# Reading a nanobody interface, mutation by mutation

The surface this nanobody covers, on a DUF2093 domain-containing protein from Asticcacaulis, has three parts: a helix face with a prominent tryptophan, an aromatic strand with backbone groups available for pairing, and a loop carrying acidic residues. All structures and binding outcomes described here are computational predictions, not experimental measurements.

Target: MNMHSPPPLPDQAVLHYGDGEYTIMRPGKFVLCAVSGKRVPLEALRYWNPRSQEAFAGPEEAMQRWKSLNL

Starting nanobody: QVQLQESGGGLVQAGGSLRLSCTTSGLTSSIYMVSWFRQAPGEEREFVGAINLRDGSTDYADSVKGRFTISRDNAKNTFYLQMNSLKTEDTAVYYCAALTFTPGGRLSMQVYWGQGTQVTVSS

In silico complex, binder last:
Amino acid sequence: MNMHSPPPLPDQAVLHYGDGEYTIMRPGKFVLCAVSGKRVPLEALRYWNPRSQEAFAGPEEAMQRWKSLNL
Amino acid sequence: QVQLQESGGGLVQAGGSLRLSCTTSGLTSSIYMVSWFRQAPGEEREFVGAINLRDGSTDYADSVKGRFTISRDNAKNTFYLQMNSLKTEDTAVYYCAALTFTPGGRLSMQVYWGQGTQVTVSS
Repeated sequence: MNMHSPPPLPDQAVLHYGDGEYTIMRPGKFVLCAVSGKRVPLEALRYWNPRSQEAFAGPEEAMQRWKSLNL
Repeated sequence: QVQLQESGGGLVQAGGSLRLSCTTSGLTSSIYMVSWFRQAPGEEREFVGAINLRDGSTDYADSVKGRFTISRDNAKNTFYLQMNSLKTEDTAVYYCAALTFTPGGRLSMQVYWGQGTQVTVSS
């Protein structure tokens, strides 16, 4: 069954990721890396997958996610 | 954009060897990783191996470790999958794929796939 997303942490932003840009759906200071769970400040956020709506701390996390998801 | 084309598939006897090629073109500077996958009839697509273009490291599925090797040519547009000690279980369509990040200040993820090349290992 599909699980509910956990509620955002205090100051956690919710973004909608597009190709090369994002829009802010809920204001905040950071998002979580989908692979490591680390906080990624919005000013440092560079890597995301628009299809899965996932953010990554770096390109290595995105590469690891790709191997596991068969994207 | 990136385009990929596989070649080198064919029929080979068990215990034999085959080398597949994956030629990349287009915006190849955007490629962070090249991976090989395979899919046998009636089965899900399976990861075979990958080369990380940022550090040159390689990774392989346990089923092929020690038998398959990924390498890159001097011009850096062609990637190879050297397949040794082939088994009938290696029979599949083999795909190369590239993980890219699009420039523009923020880097969204894109994946580009080749069309596939058939490998058939006979006993």

Residues are numbered sequentially along each chain, without an antibody numbering scheme. Mutations are always in the binder, and target residues are labelled as such. Each variant is built on and compared with the reference, the best design up to that point.

## The helix tryptophan and the CDR3 contacts

The model suggests that S35T with A97F leaves affinity far lower than before. Binder S35 in CDR1 and A97 in CDR3 both lie against target W66, and the variant cannot be placed reliably. Added bulk probably crowds the indole ring, though either mutation could be responsible.

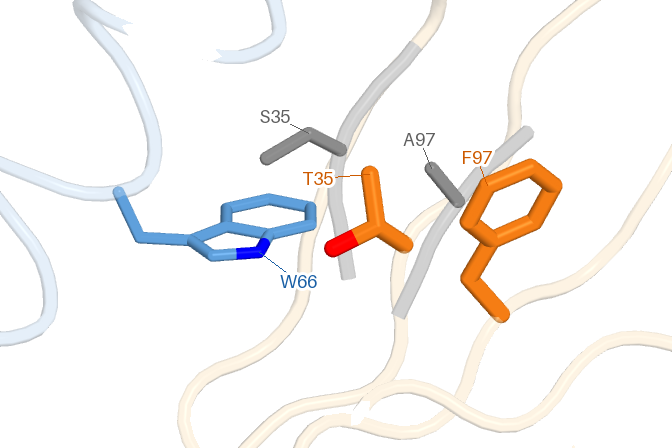
S35T and A97F beside target W66, with old side chains gray, new ones orange and target residues blue. Throughout, dashed lines are the polar contacts of just the one model drawn; the text counts only contacts that most of the models share.

After S35F and S108H, the binder shows a large predicted loss in affinity. Besides the contact of binder S35 with target W66, the pair disturbs binder S108, which hydrogen-bonds to target D19 and the G20 backbone and nestles against target W48 and P50. No dependable complex emerges, perhaps because rings are too large for these sites.

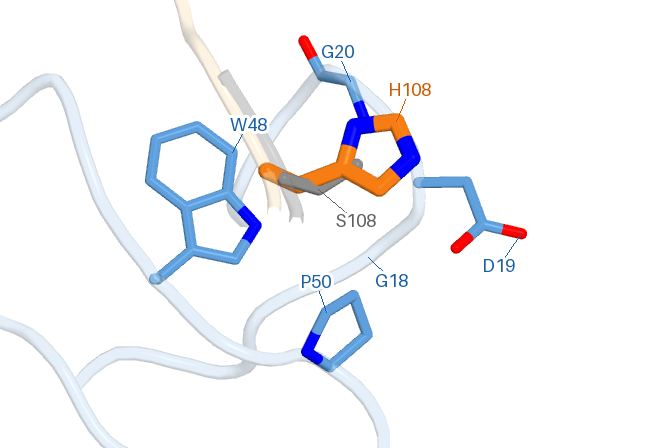
S108H with target G18, D19, G20, W48 and P50.

As for D59S with L107T, computed binding is about the same. Binder position 59, in CDR2, trades its salt bridge to target K67 for a hydrogen bond. Binder T107 still touches target Y47 and pairs with the R46 backbone, but loses the backbone bond to target W48. A like-charge approach between binder R106 and target R46 also disappears, which may offset the losses. The reference stays.

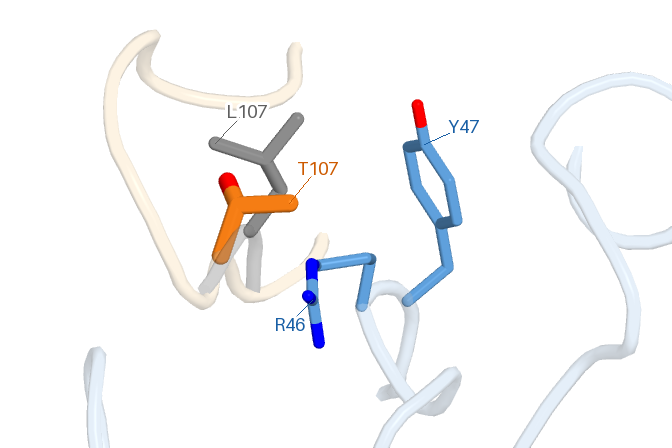
L107T beside target R46 and Y47.

With S35G, the binder appears in the model to hold the target less tightly. Glycine has no side chain and hardly reaches target W66, and binder L107 loses its backbone bond to target W48. Position 35 seems to need some substance against the ring.

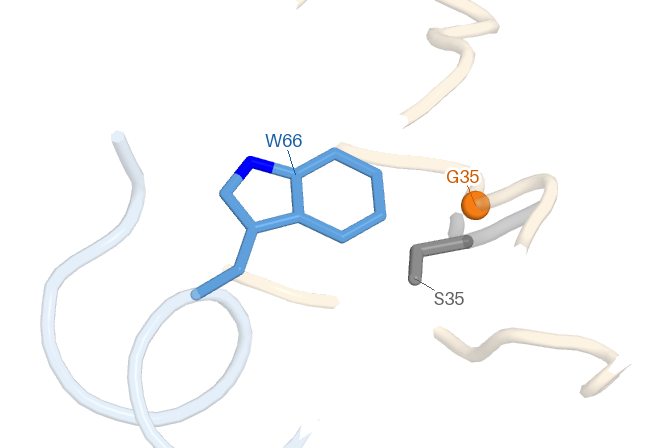
S35G beside target W66.

For S108N, the predicted verdict is detrimental. Asparagine can form hydrogen bonds as serine does, yet the variant has no trustworthy placement. Polarity alone is apparently insufficient between the target's D19 loop and W48, where a short side chain with a hydroxyl group fits.

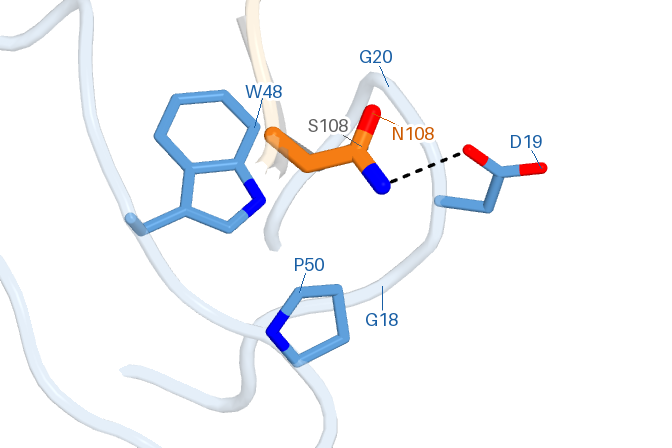
S108N with target G18, D19, G20, W48 and P50.

The model suggests that F101I lowers affinity sharply. Binder F101 in CDR3 bridges strand and helix, touching target Y47, P59 and A62. With isoleucine the binding geometry becomes uncertain, possibly because a branched side chain cannot replace a flat ring among these residues.

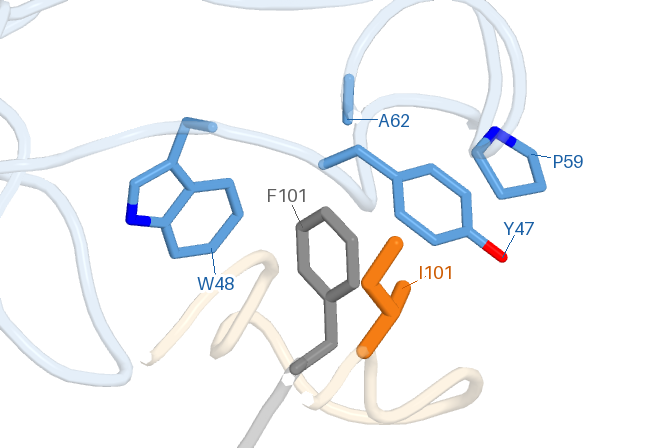
F101I with target Y47, W48, P59 and A62.

After S35K and M109F, predicted affinity falls far below the reference. Binder M109 pairs with the backbone of target W48 and lies against target N49 and W66. Lysine at 35 would bring a long, charged chain to that same W66, a plausible clash, but without a reliable structure the effects cannot be separated.

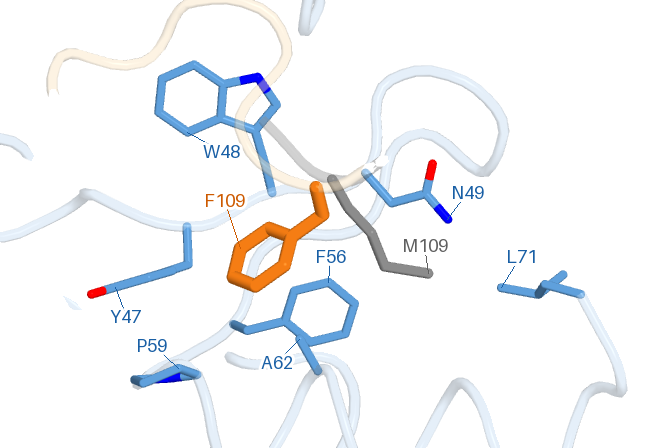
M109F, laid onto the earlier design's pose, with target Y47, W48, N49, F56, P59, A62 and L71.

## CDR1 on the helix and the rim near D19

When M33W and S35A are combined, computed binding improves. Binder M33 touches target M63, W66 and K67, whereas W33 lies along target P59, E60 and M63. Binder A35 keeps the contact with target W66, and framework W113 now joins it there, while binder N52 leaves target M63 and binder R106 loses a hydrogen bond to target Y22. A broad ring on the helix and a methyl group beside the indole plausibly suit this nonpolar face, though neither is tested alone here. This variant becomes the reference.

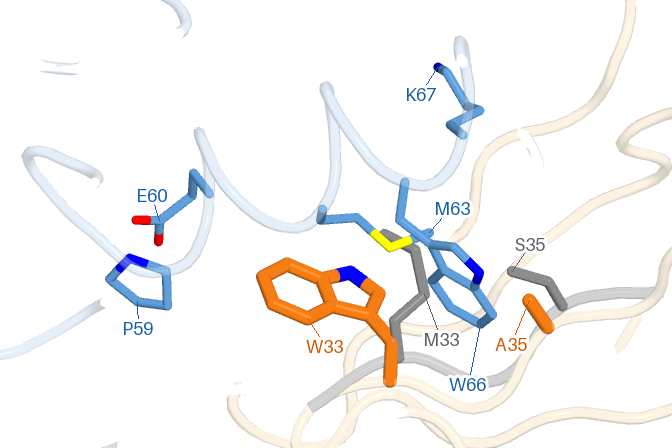
M33W and S35A with target P59, E60, M63, W66 and K67.

With Y32W and Q110Y, the binder is predicted to grip the target more tightly. In the reference, binder Y32 touches only target P59, and the larger W32 reaches target Y47 as well. In CDR3, Y110 preserves glutamine's hydrogen bond to target D19 and adds ring contacts with target D19 and P50. Binder S108 gains hydrogen bonds to target W48 and the G18 backbone, and binder L107 pairs with target W48 again. These gains seem to outweigh lost contacts with target E60 and N70. Both mutations are carried forward.

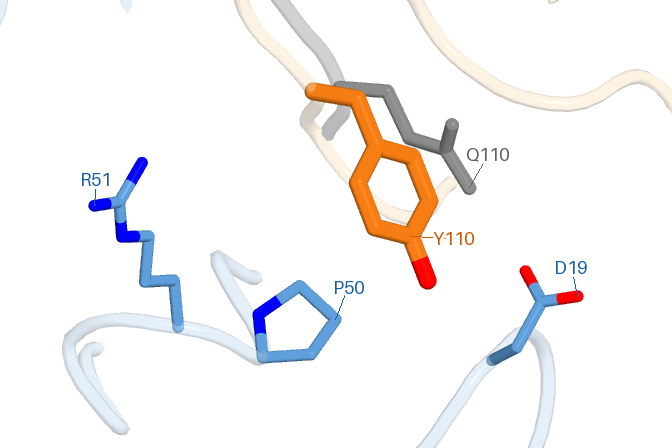
Q110Y beside target D19, P50 and R51.

## CDR3 along the target strand

For G105D with L107I, the computed verdict is unfavorable. Both binder positions keep their backbone bonds, and I107 even adds contact with target R46, but binder D105 forms no salt bridge with that arginine. Binder W32 slips away from target Y47. These small shifts do not clearly explain the loss.

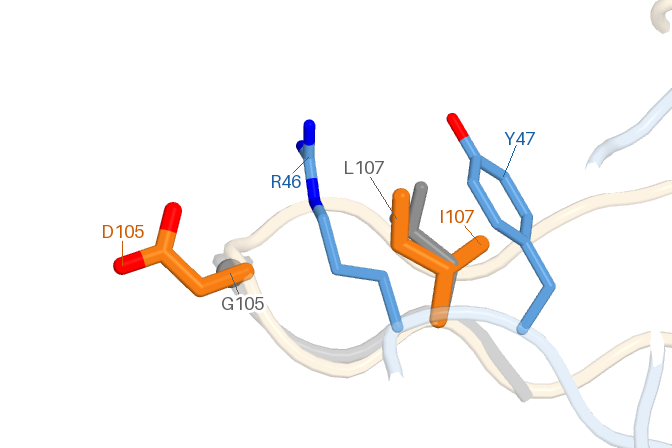
L107I and G105D beside target R46 and Y47.

The model suggests that L107V with Y110P leaves affinity much lower. Valine shortens the side chain that rests on target Y47. Proline removes the aromatic ring and hydroxyl that meet target P50 and D19, and constrains the binder's backbone. The complex is not confidently resolved, and either change could be the cause.

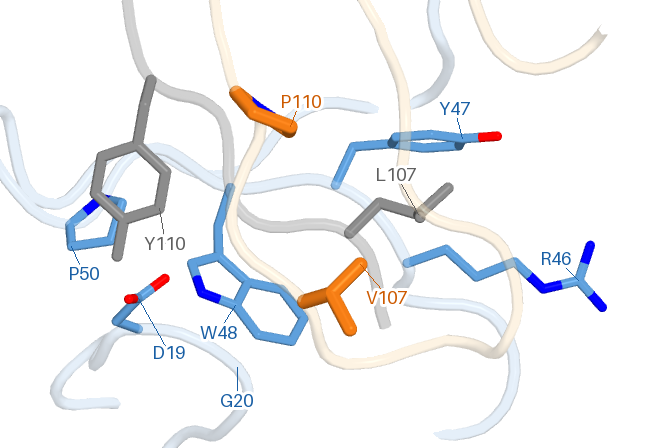
L107V and Y110P with target D19, G20, R46, Y47, W48 and P50.

After L99G and L107V, the binder shows a steep predicted drop in affinity, with no reliable placement. Binder L99 covers target M63 and W66, so glycine probably leaves a hole and loosens CDR3. However, valine at 107 is shared with the previous variant and may contribute.

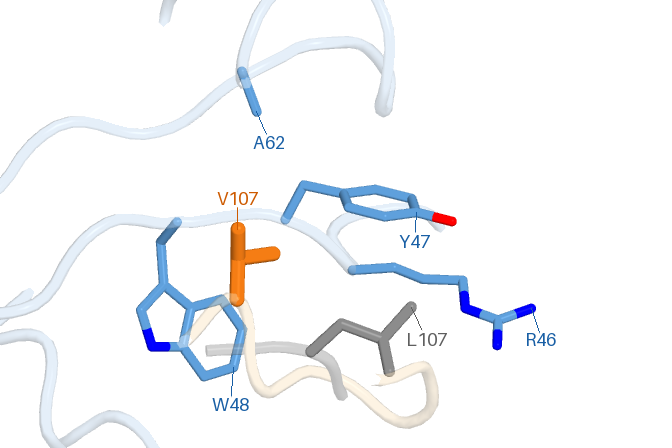
L107V with target R46, Y47, W48 and A62.

In the case of L107A with Y110F, computed binding suffers badly. Binder A107 still touches target Y47 but loses the backbone bond to target W48. Binder F110 keeps its ring contacts but has no hydroxyl to offer target D19. Binder G105 also releases target R46, and new hydrogen bonds to target N70 and Y22 evidently do not compensate.

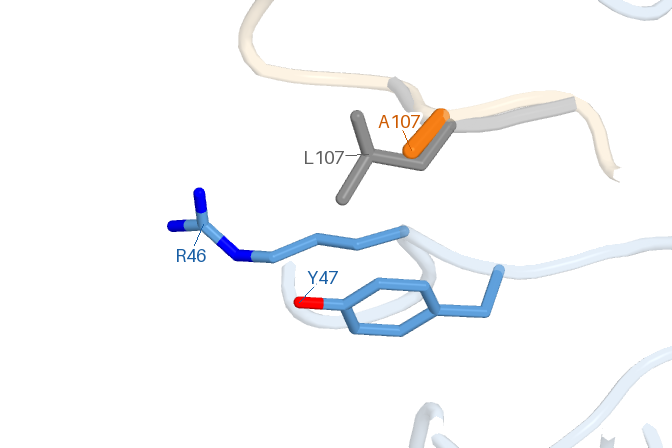
L107A beside target R46 and Y47.

With S108K and V111M, the binder appears in the model to bind far less tightly, and its position is uncertain. Binder S108 bonds to target W48 and the backbone of target G18 and G20, while binder V111 touches target W66. Both replacements are longer. Lysine may look attractive near an acidic loop, but the result with asparagine already hints at limited room.

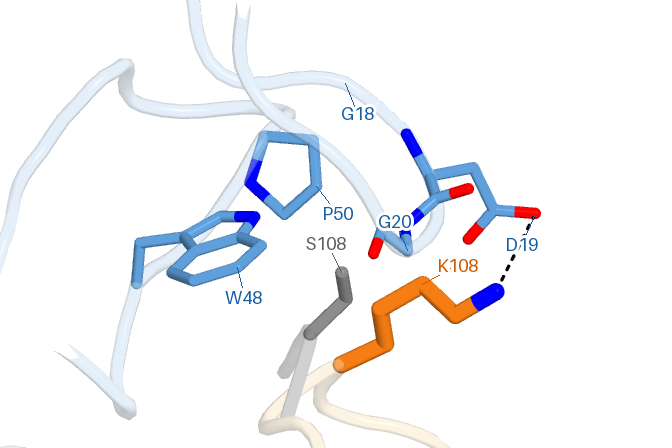
S108K with target G18, D19, G20, W48 and P50.

For L107S with M109F, the predicted verdict is strongly detrimental. Binder F109 keeps its backbone bond and extends its side-chain contacts to target W48 and L71. Binder S107, however, loses both its contact with target Y47 and its backbone bond to target W48. Extra contacts at one position do not guarantee a better complex, and the blame cannot be divided.

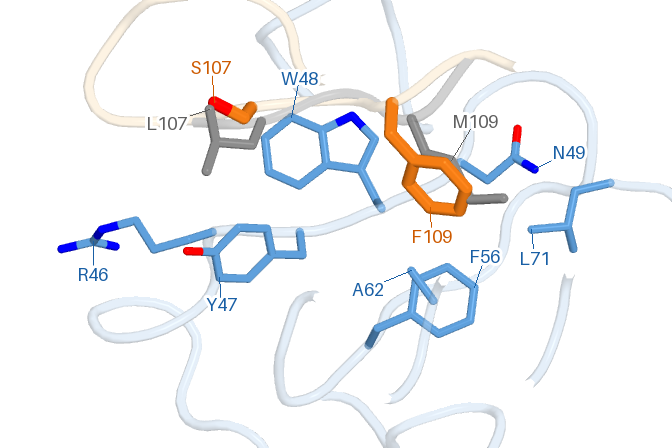
M109F and L107S with target R46, Y47, W48, N49, F56, A62 and L71.

The model suggests that L107Y raises affinity. Binder Y107 maintains the backbone pairing with target R46 and W48 and lies against both target Y47 and R46, although binder G105 loses its bond to R46 and binder R106 leaves target Y22. Isoleucine also reached R46, in a pair predicted to bind less well, so the benefit may come from how a flat ring fits against arginine and tyrosine. This variant becomes the reference.

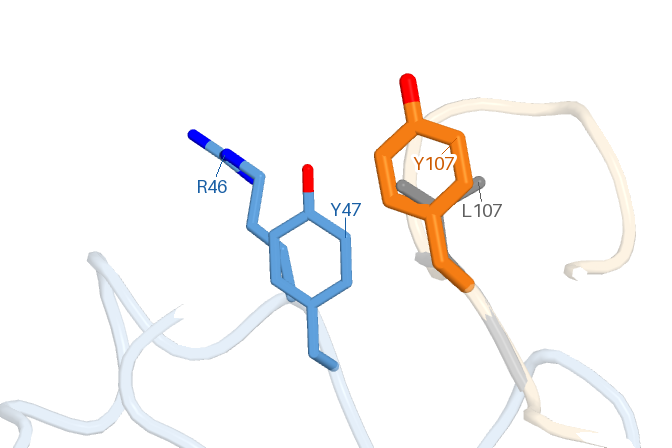
L107Y beside target R46 and Y47.

## The helix face and the acidic loop

After W33M and Y107S, predicted affinity is far below the reference. Binder M33 returns to target M63, W66 and K67, giving up P59. Binder S107 still touches target Y47 but loses side-chain contact with target R46 and the backbone bond to target W48. Binder F101 and M109 also shed contacts, suggesting that removing both rings unsettles their neighbors.

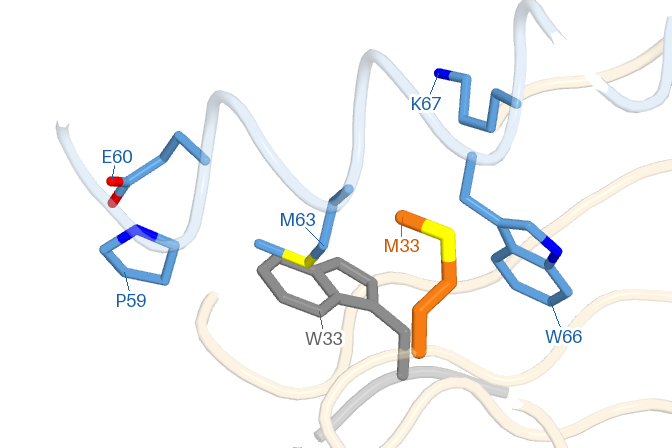
W33M with target P59, E60, M63, W66 and K67.

As for T102D, computed binding suffers greatly. Binder T102 in CDR3 only grazes target D19, but aspartate places a negative charge close to that carboxylate. Repulsion is the likely cause, despite regained contacts with target R46 and Y22. Even a marginal position can matter once it carries a charge.

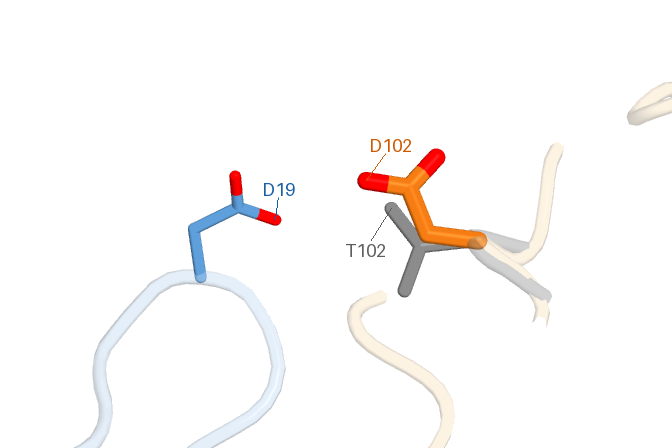
T102D beside target D19.

## The interface as a whole

The best design carries Y32W, M33W, S35A, L107Y and Q110Y. It has a confidently modelled interface and is predicted to bind far better than the starting nanobody.

Final nanobody: QVQLQESGGGLVQAGGSLRLSCTTSGLTSSIWWVAWFRQAPGEEREFVGAINLRDGSTDYADSVKGRFTISRDNAKNTFYLQMNSLKTEDTAVYYCAALTFTPGGRYSMYVYWGQGTQVTVSS

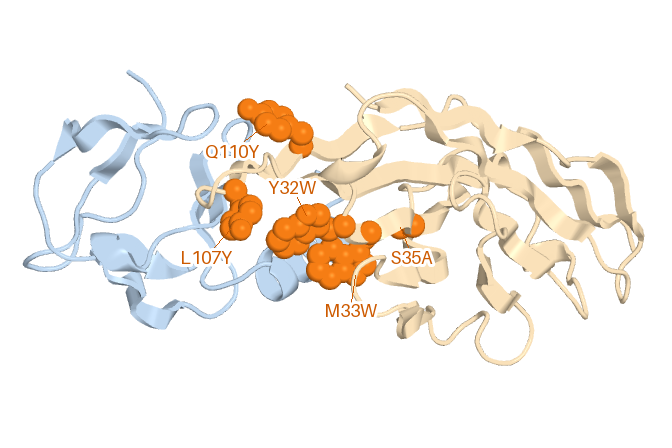
The final complex, with the target pale blue, the binder pale orange and side chains that differ from the start as orange spheres.

On the helix, the predictions favor a close nonpolar fit around target W66, with small side chains at binder 35 and 97 and hydrophobic support from F37, L99, M109, V111 and W113. They favor large aromatics around target P59: phenylalanine at binder 101 and tryptophans at 32 and 33, although each tryptophan was introduced with a partner mutation.

Along the strand, they favor backbone pairing through binder 107 and 109, with tyrosine at 107 covering target R46 and Y47. At the acidic loop, they favor a compact serine at binder 108 and a tyrosine at 110 that can bond to target D19. The salt bridge from binder D59 to target K67 appears replaceable.

The predictions argue against glycine at binder 35, losing the ring at 101, and placing an acid at 102 beside target D19. They also disfavor enlarging 108 and, on evidence from paired mutations only, adding bulk at 35 or 97 or using alanine, serine or valine at 107.